The target is an archaeal (2Fe-2S)-binding protein, or possibly one domain of it. The site was a cysteine- and glycine-containing loop together with a nearby methionine-rich helix, and the binder was a 119-residue nanobody. All structures and binding effects described here were predicted by computation, and none was measured in a laboratory.

Target sequence: MAKVYIINDDKWVDVPDGENLGKLDGQSSILFACHEGVCGSCLSHIVEGKENLEEPSDYEKQMLEMMGASEDQRLLCITKIKGGEVKVKQ

Starting nanobody sequence: QVQLVESGGGLVQAGGSLRLSCTASGRTSSITLMAWFRQAPGKEREFLATVYWEYGTTYYMDSVKGRFTISRDKGKNTVYLQMDSLKPEDTAVYYCTAYVRGEGPFAYWGQGTQVTVSS

In silico complex, binder last:
């Protein structure tokens, strides 16, 4: 089980290893909407554990650039966690 | 900071059309996209459509694809939502939001405009 710390909520959420972090929808205050990486609702800072996430796809990289995202931001709805622990903030 | 003002809401019969507008003012040069959401009574806000500011690329949720059209006018800092074939289920407060480089999503919202579709 991977674990995601939601800084906004001061709590941990368990997710299966290899799971898409869109799974956090409804389990935290992190906002999700389209689940396709196009609306920006799930854009979040990766505060710790970036190495535990799969690298962004070419598609995610393109969307992040179009949105003007910072280097530490990911679109959680299209981001997979490999395992271990990650801390995020929205 | 950015201010957003929606307009164009109102009462319309089922099958009718409305066009919503949302005008951005303030520090608008860093806007990277604008989007429309709606919220029906007792429900969570629902994303509808987005337009990317530079090239005008659009995306729609399936619930409104084919009936709603988002567009923008960069010169007026305005995004539009053309709503056709309206149904009673489209009754909601409609909100626009702007995404600004470096500030993240949902930093700026309009006050909302009410759309009521009667049968």
């Amino acid at each position: 089980m991977a674990k995601v710390y939601i800084i906004n909520d001061d709590k941990w959420v368990d997710v299966p290893d290899g799971e898409n972090l869109g799974k956090l929808d409804g389990q935290s205050s992190i906002l999700f909407a389209c689940h396709e990486g196009v609306c920006g609702s799930c854009l979040s800072h990766i505060v710790e554990g970036k190495e535990n996430l799969e690298e962004p796809s070419d598609y995610e990289k393109q969307m992040l650039e179009m949105m003007g995202a910072s280097e530490d931001q990911r679109l959680l709805c299209i981001t997979k966690i490999k395992g271990g622990e990650v801390k995020v903030k929205q | 900071q950015v201010q957003l003002v929606e307009s164009g809401g109102g009462l319309v019969q089922a099958g009718g059309s409305l066009r919503l507008s949302c005008t951005a003012s303030g520090r608008t040069s860093s806007i990277t996209l604008m989007a429309w959401f709606r919220q029906a009574p007792g429900k969570e806000r629902e994303f509808l459509a987005t337009v990317y500011w530079e090239y005008g690329t659009t995306y729609y949720m399936d619930s409104v694809k084919g009936r709603f059209t988002i567009s923008r006018d960069k010169g007026k800092n305005t995004v539009y939502l053309q709503m056709d074939s309206l149904k009673p289920e489209d009754t909601a407060v409609y909100y626009c939001t702007a995404y600004v480089r470096g500030e993240g999503p949902f930093a700026y919202w309009g006050q909302g405009t009410q759309v009521t579709v009667s049968s």

Residues are numbered sequentially along each chain, without an antibody numbering scheme. In the starting model, the binder's Phe47, Tyr59 and Met61 lay along the target loop between Ala33 and Cys39. Binder Tyr52 reached from target Val38 to the helix residues Met63, Met66 and Met67, and binder Thr32 hydrogen-bonded to the Met67 backbone. CDR3 touched target Leu31, Cys39 to Ser41, Leu43 and Gly68. Each mutant was made from, and compared with, the best design so far.

Mutant 1 changed leucine 33 to serine in CDR1 and was predicted to be neutral. The leucine had only grazed target Cys39 and Met67, so there was probably little to lose, although the mutant's placement was too uncertain to interpret. Leucine stayed.

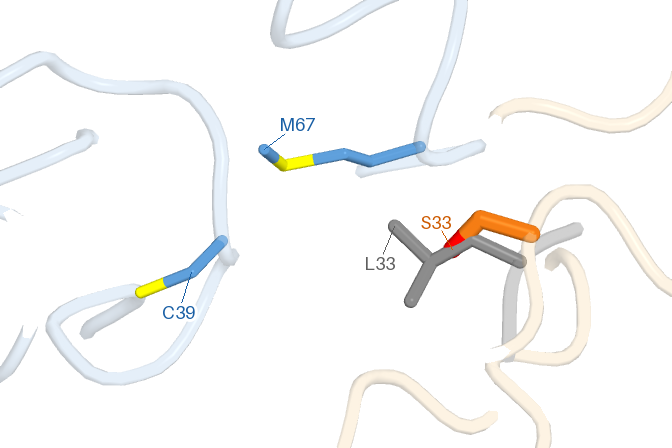
Leucine 33 to serine near Cys39 and Met67, with the old side chain in gray, the new one in orange and target residues in blue. The close-ups each come from a single predicted structure, whose polar contacts are dashed; the text counts only contacts that most of the models share.

Mutant 2 changed leucine 33 to glutamine and arginine 101 to lysine, and predicted affinity was much higher. The binder shifted, and the amide of Gln33 hydrogen-bonded to the backbone of target Val38. In CDR3, Lys101 formed a salt bridge with target Glu65, where the arginine had rested against Gly68. Either new polar interaction could have contributed, and both changes were carried forward.

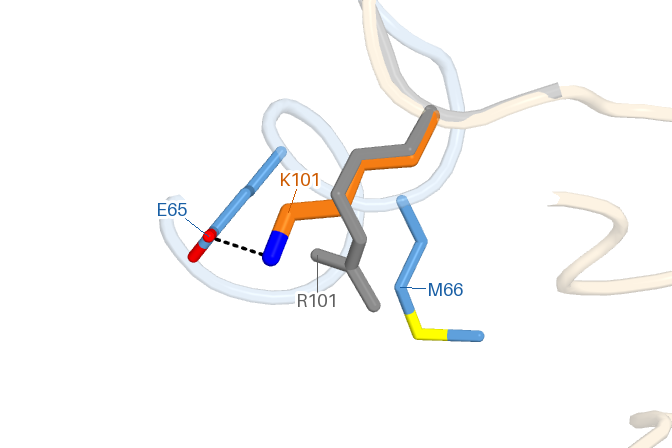
Arginine 101 to lysine near target Glu65 and Met66, with the old binder laid onto the new pose.

Mutant 3, phenylalanine 106 to tyrosine in CDR3, was computed to be unfavorable. The phenylalanine had lain against target Gly40 and Ser41, while the tyrosine touched Leu31 and hydrogen-bonded to Ser41. Elsewhere, binder Thr32 lost its bond to Met66 and binder Tyr99 left Met67. Accommodating the hydroxyl may have cost more than it returned, and the change was dropped.

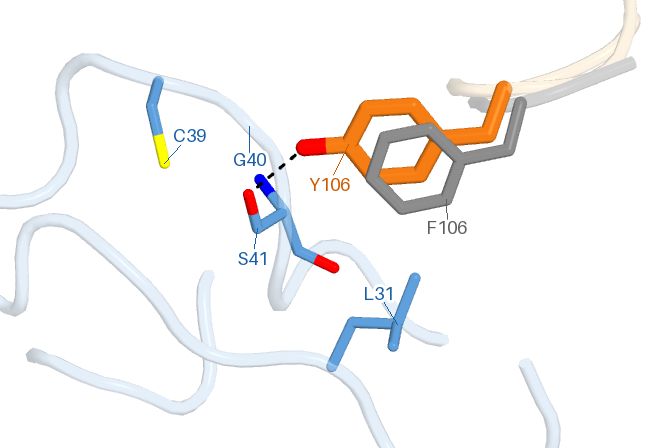
Phenylalanine 106 to tyrosine near target Leu31 and Cys39 to Ser41, with the old binder laid onto the new pose.

Mutant 4 combined tyrosine 52 to phenylalanine with phenylalanine 106 to threonine, and predicted affinity was about the same. In a shifted pose, the CDR2 ring at 52 still sat on target Met63 and Met66 and also reached Met67, while Thr106 made no lasting contact. This suggested that the hydroxyl at 52 and the ring at 106 were dispensable, though opposing effects could have canceled. Neither change was kept.

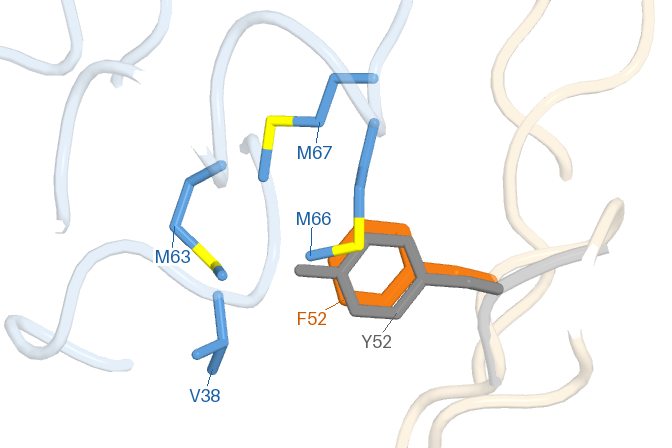
Tyrosine 52 to phenylalanine among target Val38, Met63, Met66 and Met67, with the old binder laid onto the new pose.

Mutant 5 changed tyrosine 59 to asparagine and lysine 101 to isoleucine; by the model, it was far less likely to bind. Tyr59 in CDR2 had covered target Cys34, Glu36 and Val38, and Lys101 had paired with Glu65. Removing a broad ring and a charge together left no reliable pose, so the loss could not be assigned to either. Both were discarded.

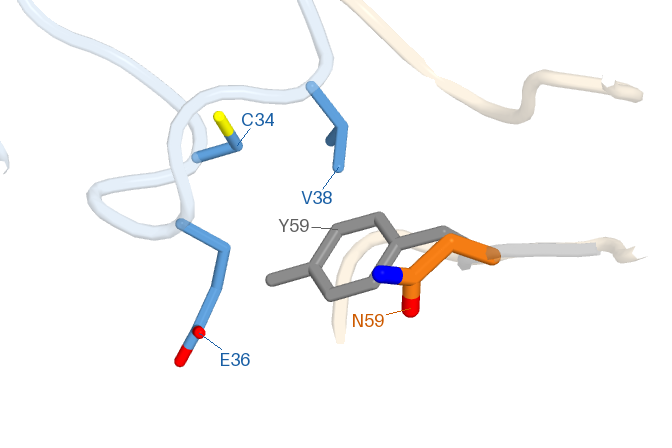
Tyrosine 59 to asparagine near target Cys34, Glu36 and Val38, with the mutant laid onto the earlier pose.

Mutant 6, glutamate 103 to glutamine with phenylalanine 106 to tryptophan, was predicted to be strongly deleterious and was set aside. The model could not place it with confidence. Glu103 had only brushed target Met67 and Gly68, so crowding by tryptophan at Gly40 and Ser41 was a plausible cause, but it was not tested alone.

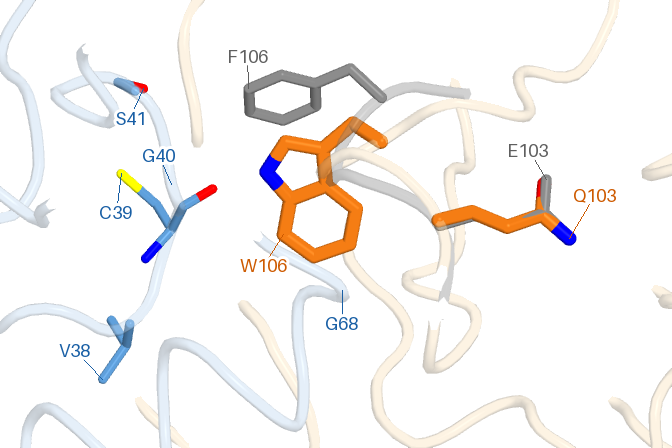
Phenylalanine 106 to tryptophan and glutamate 103 to glutamine near target Val38 to Ser41 and Gly68, with the mutant laid onto the earlier pose.

Mutant 7 changed threonine 50 to glycine and tyrosine 59 to phenylalanine, and predicted affinity fell sharply. Both original CDR2 residues had touched target Val38, and no dependable pose remained. Glycine may have left a gap or loosened the strand, or the tyrosine hydroxyl may have mattered beside Glu36. The pair was not kept.

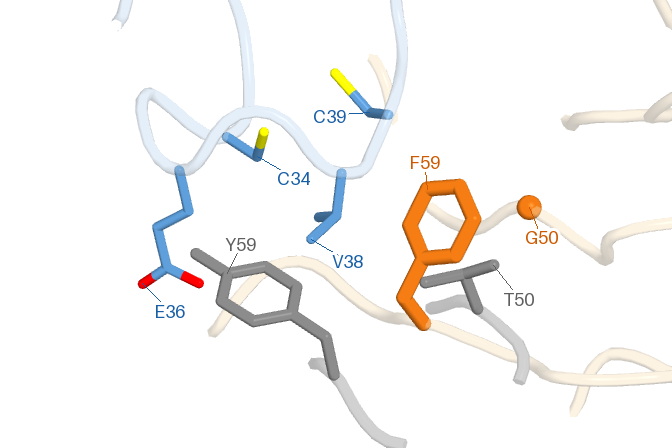
Tyrosine 59 to phenylalanine and threonine 50 to glycine near target Cys34, Glu36, Val38 and Cys39.

Mutant 8, threonine 32 to asparagine in CDR1, made no appreciable difference to predicted affinity. Both small polar residues hydrogen-bonded to the backbone of target Met66, so they appeared to do the same job. Threonine was retained.

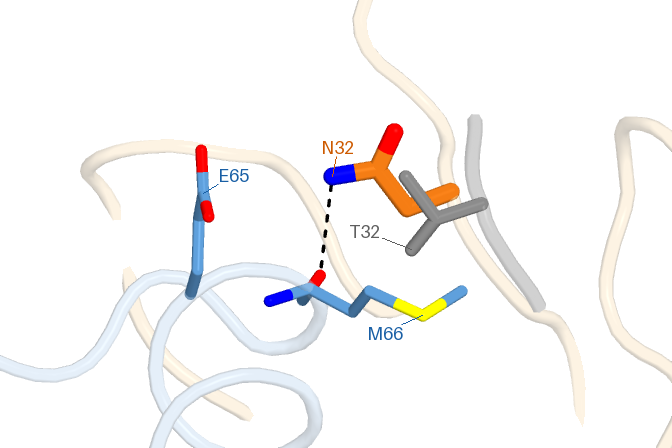
Threonine 32 to asparagine beside target Glu65 and Met66.

Mutant 9, tyrosine 99 to glutamate in CDR3, was computed to be highly unfavorable. The tyrosine had hydrogen-bonded to the backbone of target Cys39 and lain against Cys39 and Met67; the mutant had no trustworthy pose. A short, negatively charged side chain was probably a poor partner for backbone carbonyls and methionine. It was not carried forward.

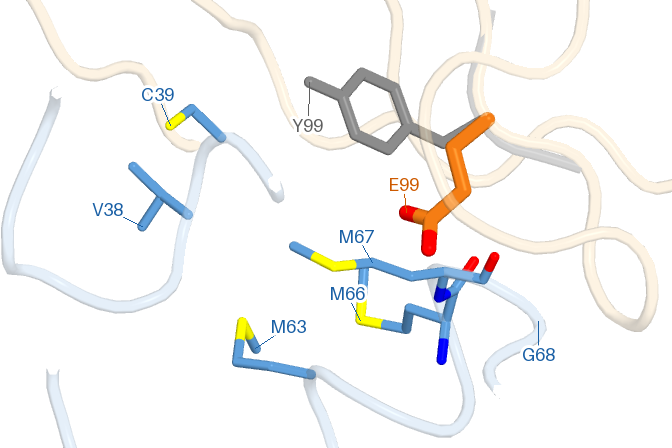
Tyrosine 99 to glutamate near target Val38, Cys39, Met63 and Met66 to Gly68, with the mutant laid onto the earlier pose.

Mutant 10 paired tyrosine 99 to phenylalanine with phenylalanine 106 to leucine and was predicted to be neutral. Phe99 lacked the bond to target Cys39 but nestled against Leu43 and Met67, while Leu106 only skimmed Cys39 and Ser41. As the binder shifted, its Tyr52 gained a bond to the Val38 backbone and its Tyr59 left Cys34 and Glu36. Gains and losses seemed to balance, and the best design so far stood.

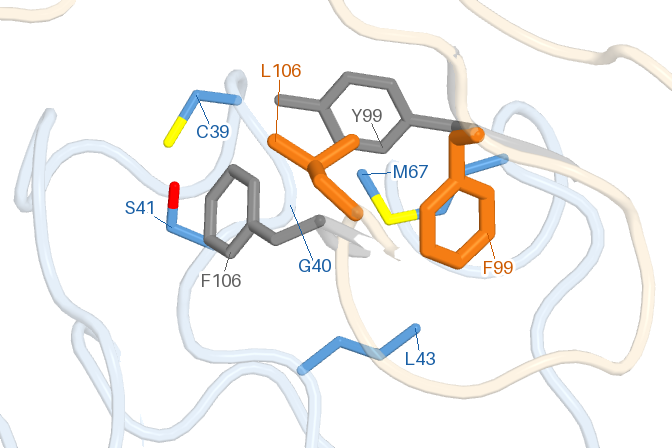
Tyrosine 99 to phenylalanine and phenylalanine 106 to leucine near target Cys39 to Ser41, Leu43 and Met67, with the old binder laid onto the new pose.

Mutant 11 changed tyrosine 99 to arginine, and predicted affinity was higher. Arginine kept the bond to the target Cys39 backbone and the contact with Met67, and added a bond to the Gly40 backbone. The pose moved, with binder Thr32 now bonding to Met67 and Gln33 to Cys39. A long side chain with a positive, hydrogen-donating tip likely suited this spot, consistent with the result for glutamate. This became the best design so far.

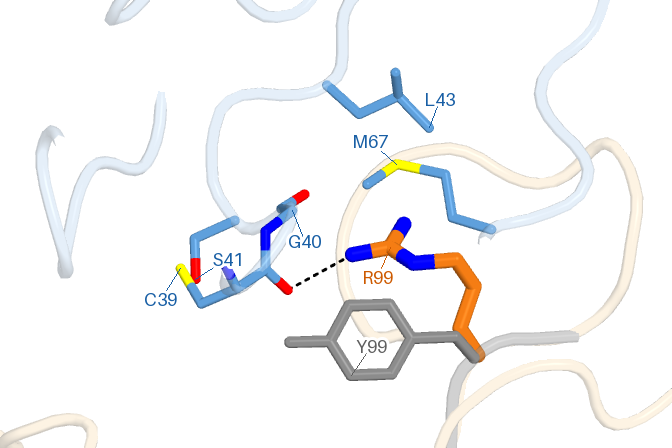
Tyrosine 99 to arginine near target Cys39 to Ser41, Leu43 and Met67, with the old binder laid onto the new pose.

Mutant 12, tyrosine 52 to arginine with arginine 99 to serine, was much less likely to bind, by the model. Tyr52 had bonded to the target Val38 backbone and covered the helix methionines, while serine was presumably too short to replace Arg99 at Cys39 and Gly40. With both links between loop and helix altered, no convincing pose emerged, and the pair was dropped.

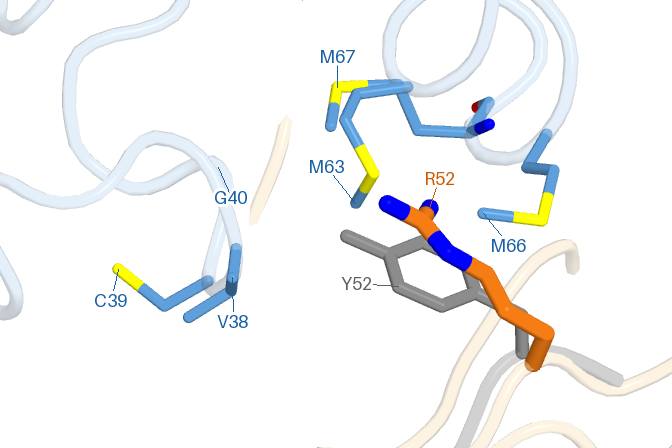
Tyrosine 52 to arginine near target Val38 to Gly40, Met63, Met66 and Met67, with the mutant laid onto the earlier pose.

Mutant 13 changed threonine 57 to tyrosine and glycine 102 to tyrosine, leaving predicted affinity essentially level. Thr57 in CDR2 had hardly met target Met66, whereas Tyr57 leaned on Val38. In CDR3, Tyr102 kept the glycine's backbone bond to target Gly68 and extended to Ala69 and Ser70. However, binder Phe47 left Cys34 and Val38, and Tyr55 left Met66. The added bulk seemed mainly to redistribute contact and was not kept.

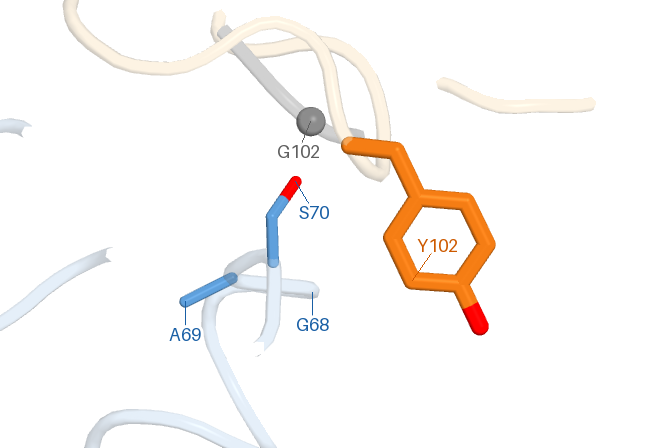
Glycine 102 to tyrosine beside target Gly68, Ala69 and Ser70.

Mutant 14, proline 105 to tyrosine with phenylalanine 106 to isoleucine, was predicted to be beneficial. Tyr105 touched target Leu31 and Gln90 as the proline had, and Ile106 sat on Ser41, where the phenylalanine had most recently been on Cys39. Binder Gln33 regained its bond to Val38, and Arg99 traded its loop bonds for one to the Met67 backbone. The contacts did not clearly explain the gain, but both changes went forward.

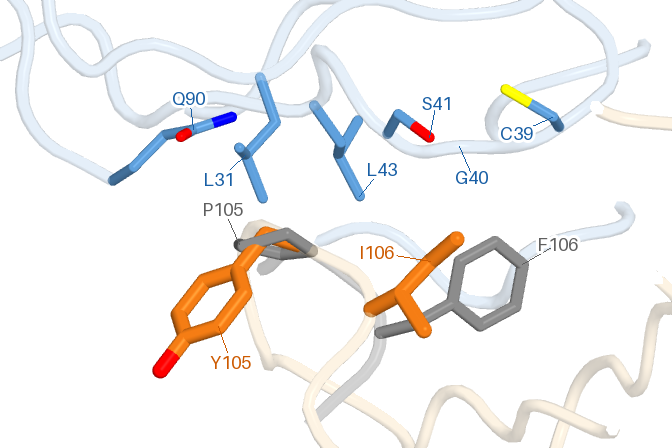
Proline 105 to tyrosine and phenylalanine 106 to isoleucine near target Leu31, Cys39 to Ser41, Leu43 and Gln90.

Mutant 15 changed tyrosine 105 back to proline, and predicted affinity rose. Where tyrosine had touched target Leu31 and Gln90, proline lay along the strand at Leu43, Ser44 and His45 while still touching Gln90. Binder Arg99 recovered its bond to Gly40. This mutant differed from mutant 11 only by Ile106, which isolated the isoleucine as helpful; its compact shape may have let CDR3 settle against the strand. It became the best design so far.

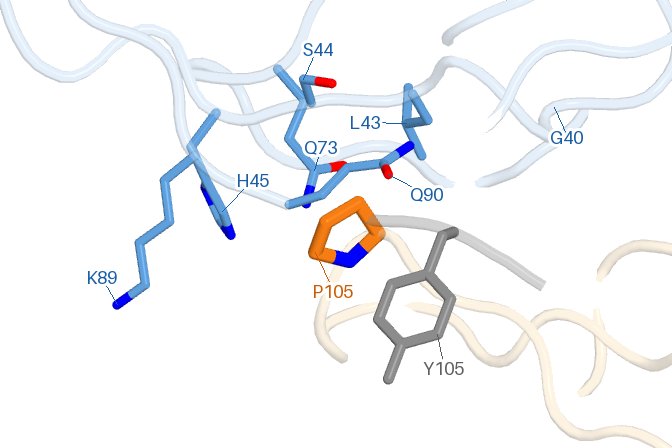
Tyrosine 105 to proline near target Gly40, Leu43 to His45, Gln73, Lys89 and Gln90.

Mutant 16, tyrosine 52 to arginine alone, was computed to be very unfavorable. The tyrosine had bonded to the target Val38 backbone and rested on Met66 and Met67, and without it the model found no credible pose. A flexible, charged side chain was probably a poor substitute for a ring on this hydrophobic patch. Tyrosine stayed.

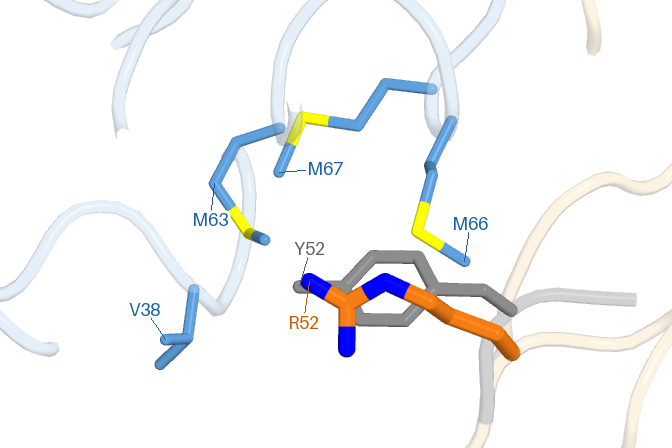
Tyrosine 52 to arginine among target Val38, Met63, Met66 and Met67.

Mutant 17 changed tyrosine 52 to glutamine and isoleucine 106 to proline, and predicted affinity was far lower. Gln52 touched and hydrogen-bonded to target Met66 but lost Val38 and Met67. Pro106 scarcely reached Ser41, whereas isoleucine had contacted Gln90, and binder Tyr55 lost its hold on Glu65 and Met66. The result fitted a need for a ring at 52, although proline could also have distorted CDR3. Neither change was adopted.

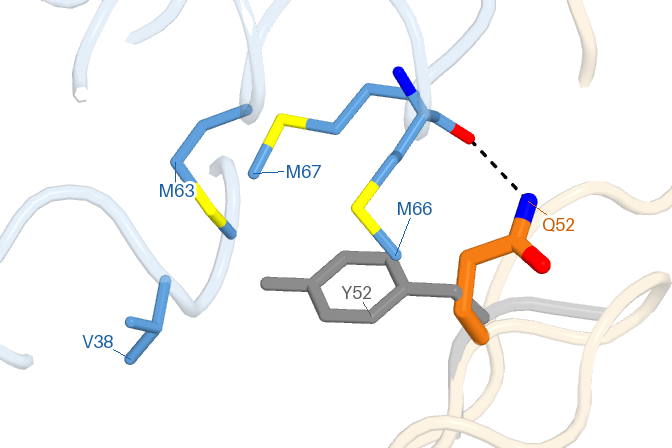
Tyrosine 52 to glutamine among target Val38, Met63, Met66 and Met67.

Mutant 18, threonine 32 to glycine with tyrosine 55 to arginine, was predicted to be deleterious. Thr32 had touched target Met67 and bonded to its backbone, while Tyr55 in CDR2 had bonded to Glu65 and covered Met66. Both replacements only glanced off Met66, and arginine formed no salt bridge with Glu65. A looser grip on the helix was the likely cause, and both changes were dropped.

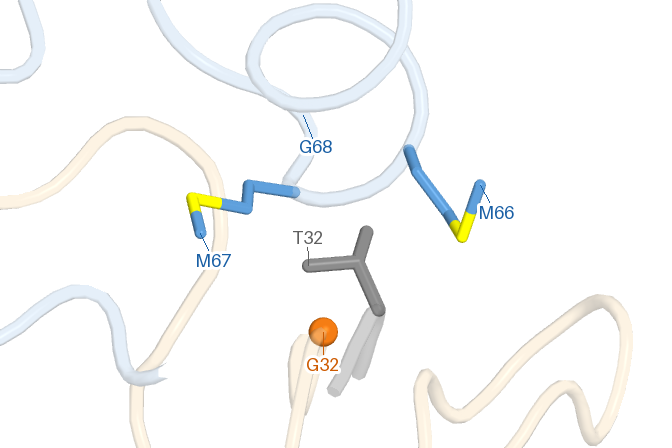
Threonine 32 to glycine beside target Met66, Met67 and Gly68.

The best design overall was mutant 15, with a confidently modeled interface and much higher predicted affinity than the start. It carried leucine 33 to glutamine, tyrosine 99 to arginine, arginine 101 to lysine and phenylalanine 106 to isoleucine.

Final nanobody sequence: QVQLVESGGGLVQAGGSLRLSCTASGRTSSITQMAWFRQAPGKEREFLATVYWEYGTTYYMDSVKGRFTISRDKGKNTVYLQMDSLKPEDTAVYYCTARVKGEGPIAYWGQGTQVTVSS

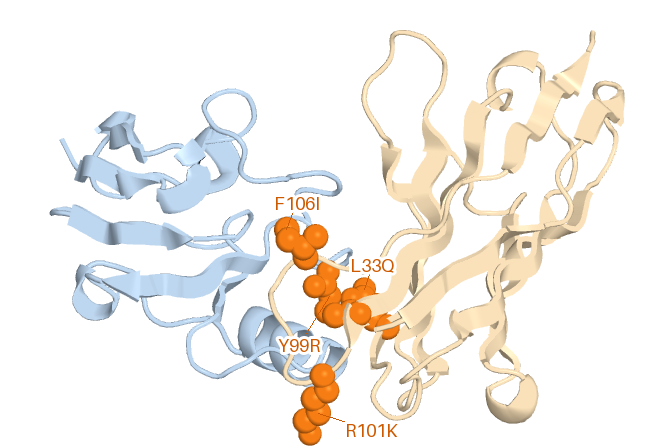
The final complex, with the target in pale blue, the binder in pale orange and side chains that differ from the start as orange spheres.

The predictions favored a binder that spanned the target's loop and helix, donating hydrogen bonds to exposed backbone and covering the methionines. That meant an aromatic ring at binder position 52, between target Val38 and Met66 and Met67, and arginine at 99, reaching Gly40, Leu43 and Met67. A small polar residue at 32 and tyrosine at 55 held the helix, while glutamine at 33 bonded to the Val38 backbone. Lys101 arrived with Gln33, but its salt bridge was not among the final contacts, so its own value remained uncertain. Binder Phe37, Phe47, Tyr59 and Met61 supplied hydrophobic cover for target Cys34, Val38 and Cys39, and the compact Pro105 and Ile106 suited the area around Leu43 and Gln90.

The predictions disfavored arginine at 52, glutamate at 99 and tyrosine at 105 or 106. Glutamine at 52, tryptophan or proline at 106, and replacements at 50, 55 or 59 also fared poorly, though only as members of pairs. Added contacts or hydrogen bonds did not reliably raise predicted affinity when contacts elsewhere on the loop and helix were lost.